The starting design is a 75-residue minibinder that lays a β-sheet against helices of a PepSY domain-containing protein and pairs one of its strands with a target strand.

Target sequence: MEELYKMIEDKIYASGYKGTISGEEIYDEICDEIEDKEEGSYIFMSKKEDDVIYEYKIDVMEEQFNLSYLDIKADGKTYHVDFDN

Starting design: NSNVKITEIPKEFFAAEKQVGKTRLRVLAWEEDGSYRIAKIYFDEDGSDKIQFLRARYTKEEAFKKMKEIIEEFN

This is the structural model for those sequences.
Amino acid sequence: MEELYKMIEDKIYASGYKGTISGEEIYDEICDEIEDKEEGSYIFMSKKEDDVIYEYKIDVMEEQFNLSYLDIKADGKTYHVDFDN
Amino acid sequence: NSNVKITEIPKEFFAAEKQVGKTRLRVLAWEEDGSYRIAKIYFDEDGSDKIQFLRARYTKEEAFKKMKEIIEEFN
């Protein structure tokens, strides 16, 4: 379980973002947002503490979903994290 | 004085792996809130990875069966 959350976190840190992040929180938010969604691509925004904003792109399929990208907007800068590669 | 908060402890975790050519598939199942979740991770030769999460919640027995199915279908 920590393995999966750490993989998410490591990709975010590779973007150069140095703030506190939680792979578990990210996974849980996505699950909540897409629970009742049909197949398609969706963009969600989540405001965090200290005026940090997450923007997710989620690709939802019949049995599965994946995180396409995460943009972290903090301190007037955007950290783009690509998960589709 | 340490305060201990008793919460859900993820005690059961299953993993399965299969290599096909240059791609390694790792399937993880874990307990969350009384049911099981599954994710697939594809690792490529260049060290890249791609994560796909299954949408459903499973019983333990369903999760095990689903993991076997995913591994067997990976070619």

Every verdict on binding here, like every structure, comes from computation rather than measurement. Binder residues W30, I41, F43, I51 and F53 cover a largely nonpolar patch that includes target L4, M7, Y27 and F65. Binder F53 and R55 make backbone hydrogen bonds with target F65 and E63, respectively, and charged residues flank these contacts.

F53Q is predicted to bind far more weakly than the start. On the binder's fifth strand, the phenylalanine nestles among target L4, Y27 and F65. The mutant cannot be placed reliably on the target, so its contacts are unknown, but a polar amide is probably a poor substitute for the ring.

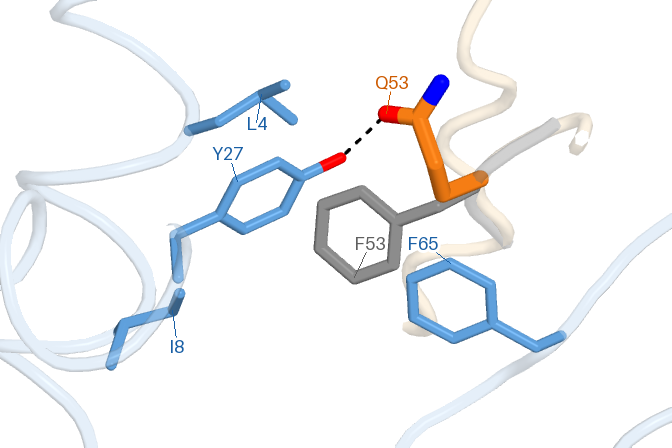
F53Q beside target L4, I8, Y27 and F65, with the old side chain in gray, the new one in orange and target residues in blue. In every panel, a dashed line is a polar contact in that particular model; the text follows the consensus of the predictions, so the two can differ.

R55V also lowers predicted affinity sharply. From a binder loop, the arginine hydrogen-bonds to the backbone of target I34, K37 and M61 and lies along V60, E63 and Q64. No trustworthy arrangement emerges for the mutant, plausibly because valine has neither that reach nor any side-chain hydrogen-bond donor.

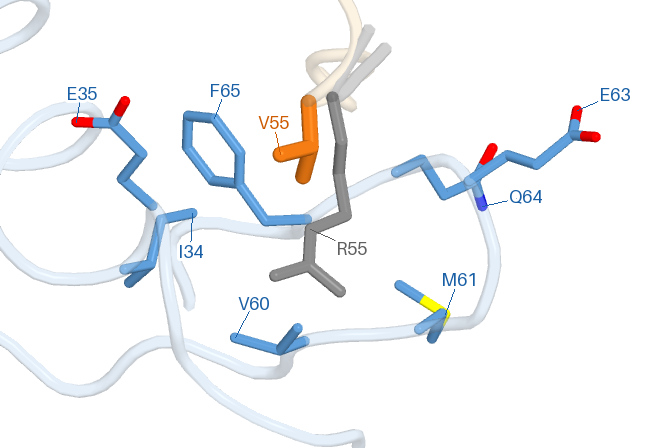
R55V with target I34, E35, V60, M61 and E63 to F65.

F53D is expected to hurt badly. Again the model settles on no dependable complex. Aspartate removes the ring from target L4, Y27 and F65 and offers a charge that is likely costly to bury there.

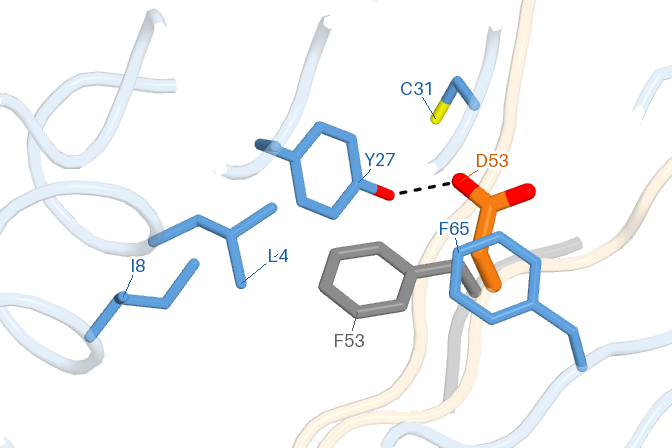
F53D among target L4, I8, Y27, C31 and F65.

R37K is predicted to be neutral, so the start remains the running best. On the fourth strand, arginine only grazes target Y27 and C31, while lysine rests against Y27. A salt bridge also appears between binder K50 and target D84, without evident benefit.

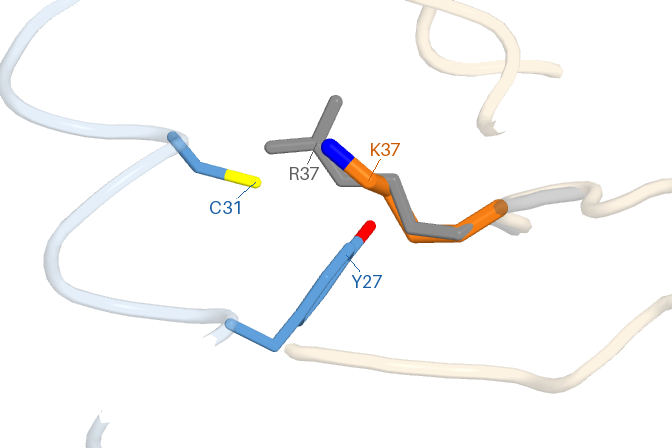
R37K next to target Y27 and C31.

E32K is predicted to bind much more tightly and becomes the running best. The glutamate, on the third strand, sits close to the similarly negative target D28. Lysine instead forms salt bridges with target E24 and D28 and leans on Y27. Turning repulsion into attraction probably explains the size of the gain.

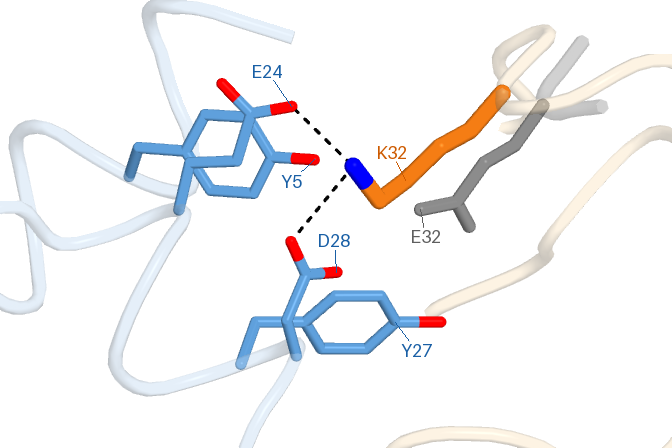
E32K with target Y5, E24, Y27 and D28.

L28I leaves predicted affinity about where it is and is not kept. This third-strand leucine brushes target M1, E3 and L4, and isoleucine brushes only E3. With so little contact, the branching of the side chain seems unimportant.

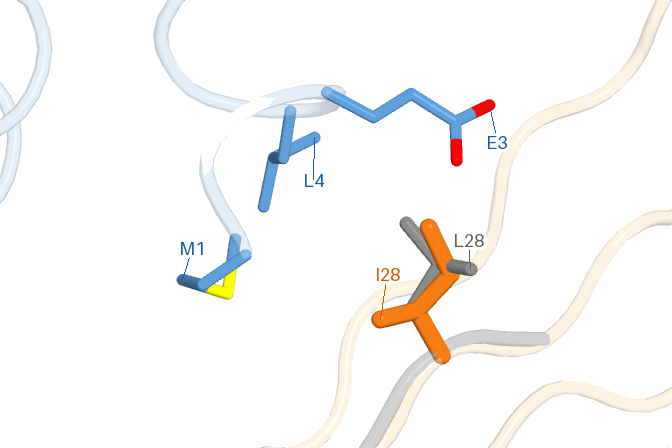
L28I near target M1, E3 and L4.

F53Y is expected neither to help nor to hurt, and phenylalanine stays. Tyrosine preserves the contacts with target L4, Y27 and F65 and the backbone bond to F65, while binder R26 gains contact with target E3. The site appears to accept a hydroxyl as long as the aromatic ring remains.

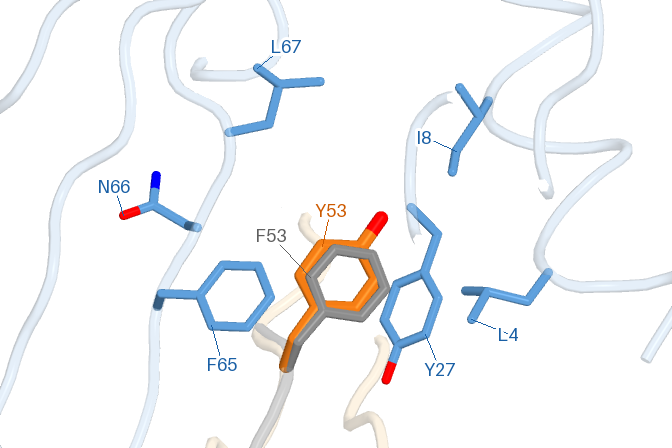
F53Y amid target L4, I8, Y27 and F65 to L67.

Y58F is predicted to bind about as tightly as the running best and is set aside. Neither ring at this loop position touches the target consistently, so the hydroxyl presumably has no interface role to lose.

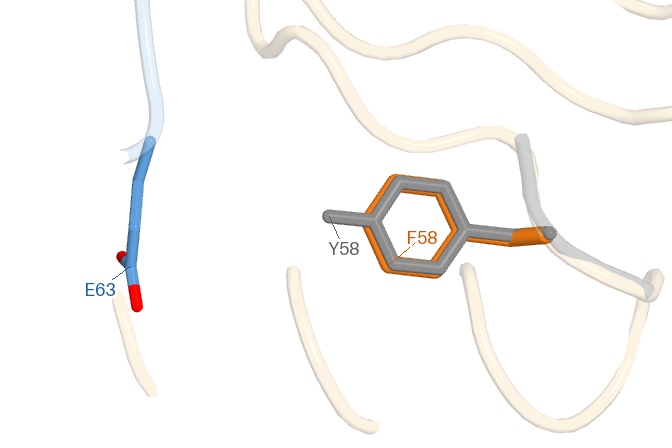
Y58F shown with target E63.

With Q52V, predicted affinity is higher, and the mutation joins E32K in the running best. Valine gives up glutamine's hydrogen bond to target Q64 but still lies against that residue, and binder R55 gains contact with target F65. Because β-branched residues favor strands, valine may steady the fifth strand where it pairs with the target.

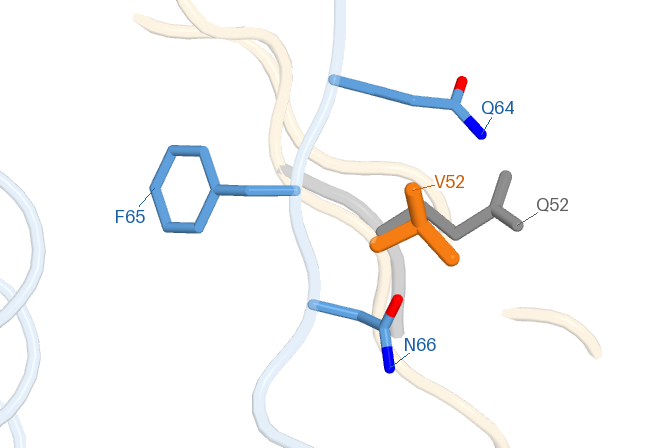
Q52V alongside target Q64, F65 and N66.

P10E is predicted to be beneficial and is carried forward too. The first-strand proline has no lasting target contact, and glutamate only skims target M1. Binder F13 gains contact with target E3, while binder W30 loses it with target M1. These shifts do not clearly explain the gain. Replacing proline, which lacks a backbone NH, may let the strand form more regularly.

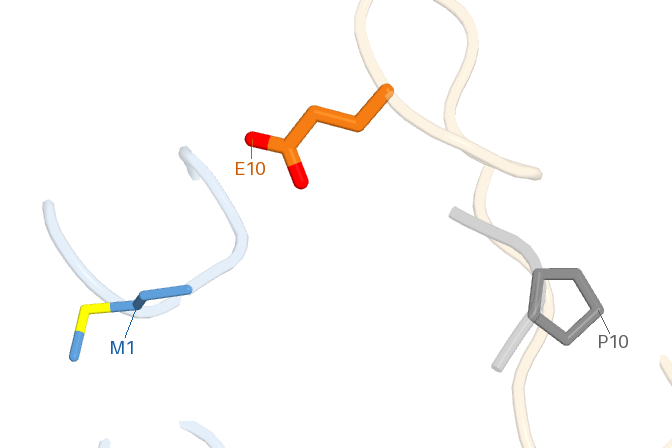
P10E near target M1, with the old binder superimposed on the new pose.

F13V makes little difference to predicted affinity, leaving P10E/E32K/Q52V as the running best. On the second strand, phenylalanine lies against target E2 and E3, whereas valine meets M1. Binder L28 and W30 also gain contact with target M1, and binder R26 with target E3, which may offset the missing ring.

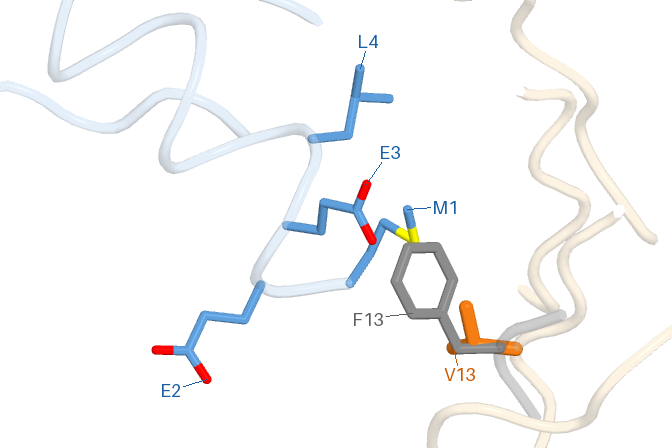
F13V beside target M1, E2, E3 and L4.

For D49H the prediction is neutral, and aspartate is retained. This fifth-strand residue touches target M7, forms a salt bridge with K11 and has a backbone hydrogen bond to N85. Histidine keeps only the M7 contact, and binder I51 loses its own contact with that methionine. The polar links apparently add little, perhaps because water competes for them.

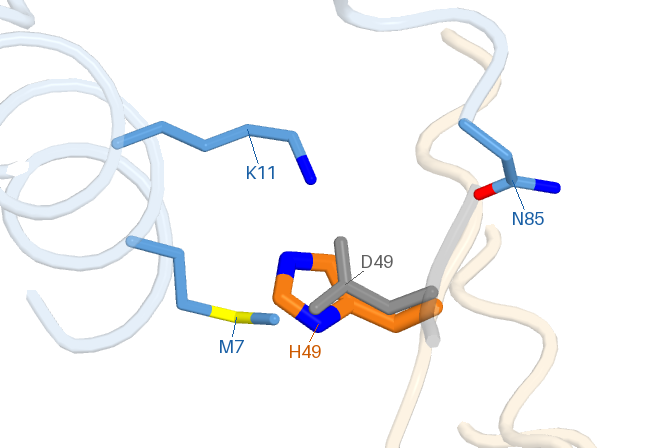
D49H with target M7, K11 and N85.

S48I is predicted to be deleterious and is dropped. On the fifth strand, serine rests against target N85, while isoleucine reaches M7 and makes a backbone hydrogen bond to N85. Binder D49 now pairs its backbone with that of target N85 but loses its salt bridge to K11. Binder F43 and K50 also part from target M7 and N66, respectively. The bulkier residue may win its contacts at its neighbors' expense.

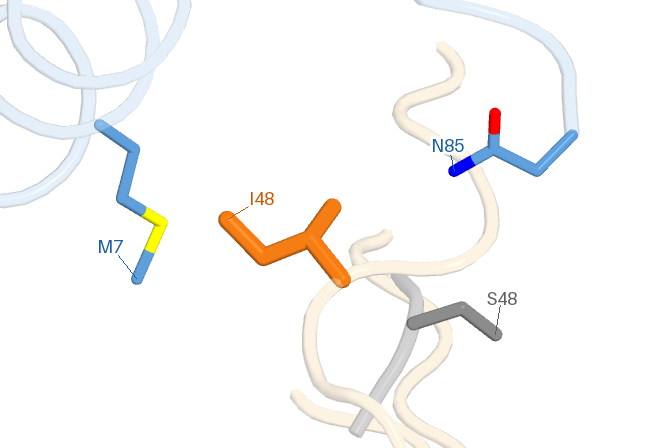
S48I next to target M7 and N85.

D49T is expected to have no real effect and is not adopted. Threonine stays against target M7, trades the K11 salt bridge for a hydrogen bond and loses the link to N85. As with histidine, the result suggests that a negative charge is optional here.

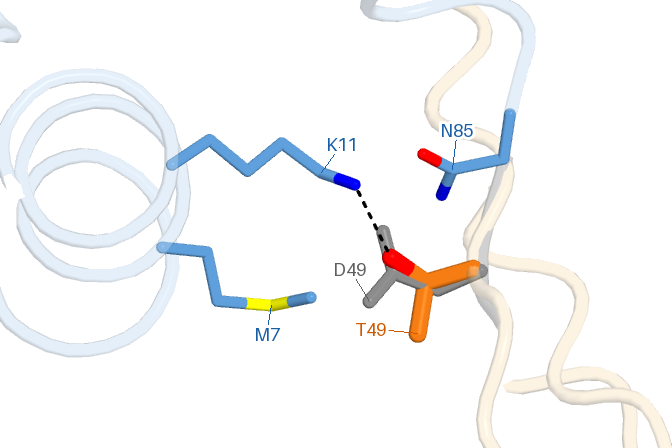
D49T near target M7, K11 and N85.

F53Q, now made on P10E/E32K/Q52V, is predicted to bind far more weakly than that running best. This time the contacts can be read. Glutamine keeps the backbone bond to target F65, touches Y27 and F65, and adds a hydrogen bond to Y27, but it no longer meets L4. Binder W30 loses a hydrogen bond to target Y5, and binder K32 and A39 lose contact with target Y27 and L4, respectively. The ring therefore seems to support the surrounding fit as well as filling its own site.

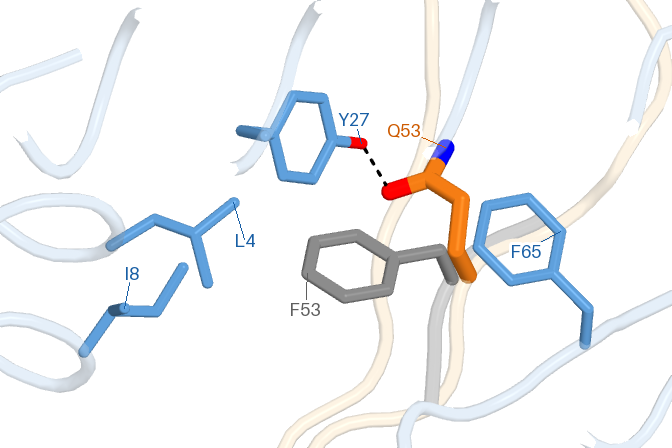
F53Q with target L4, I8, Y27 and F65.

Predicted affinity is lower for R55Y, so arginine stays. Tyrosine holds the backbone bond to target E63 and lies against I34 and E63, but gives up the hydrogen bonds to the I34, K37 and M61 backbone and the contacts with V60, Q64 and F65. Elsewhere, binder W30 regains target M1 and binder K50 leaves target N66. A rigid ring probably cannot mimic a flexible arginine donating hydrogen bonds in several directions.

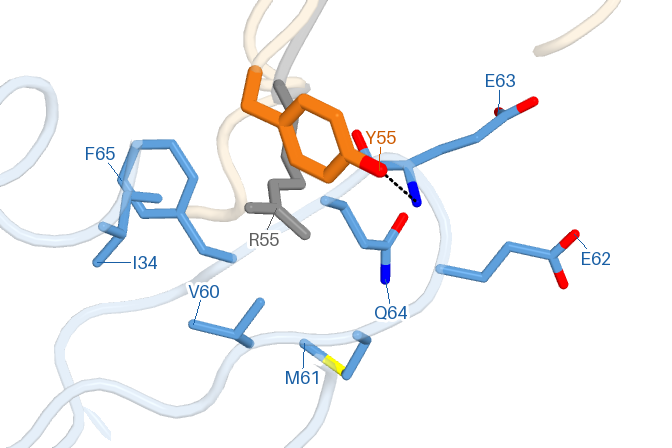
R55Y among target I34 and V60 to F65.

The best design overall is P10E/E32K/Q52V, which has a confidently modelled interface and is predicted to bind far more tightly than the start.

Final design: NSNVKITEIEKEFFAAEKQVGKTRLRVLAWEKDGSYRIAKIYFDEDGSDKIVFLRARYTKEEAFKKMKEIIEEFN

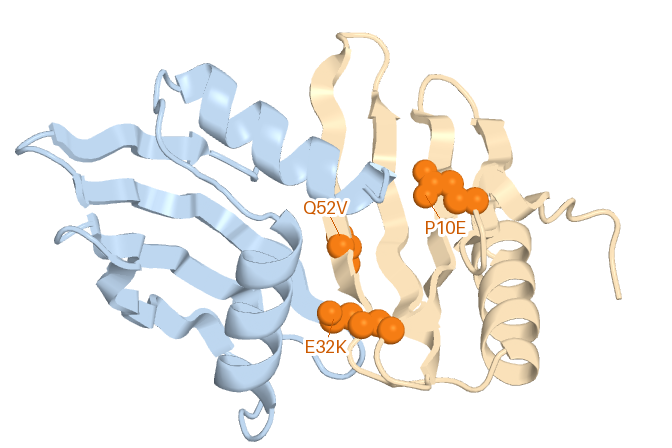
The final complex, with the target in pale blue, the binder in pale orange and the side chains that differ from the start as orange spheres.

The predictions favor a binder anchored by an aromatic ring, phenylalanine or tyrosine, at position 53 against target L4, Y27 and F65, and by arginine at 55 to engage the target's backbone. They also favor lysine at binder position 32, facing acidic target E24 and D28, along with valine at 52 and glutamate at 10, both possibly for the sake of the binder's strands. Binder positions 13, 28, 37, 49 and 58 tolerate the substitutions tried. The predictions argue against a negative charge at 32, a bulky isoleucine at 48, a nonaromatic polar residue at 53, and giving up the arginine at 55.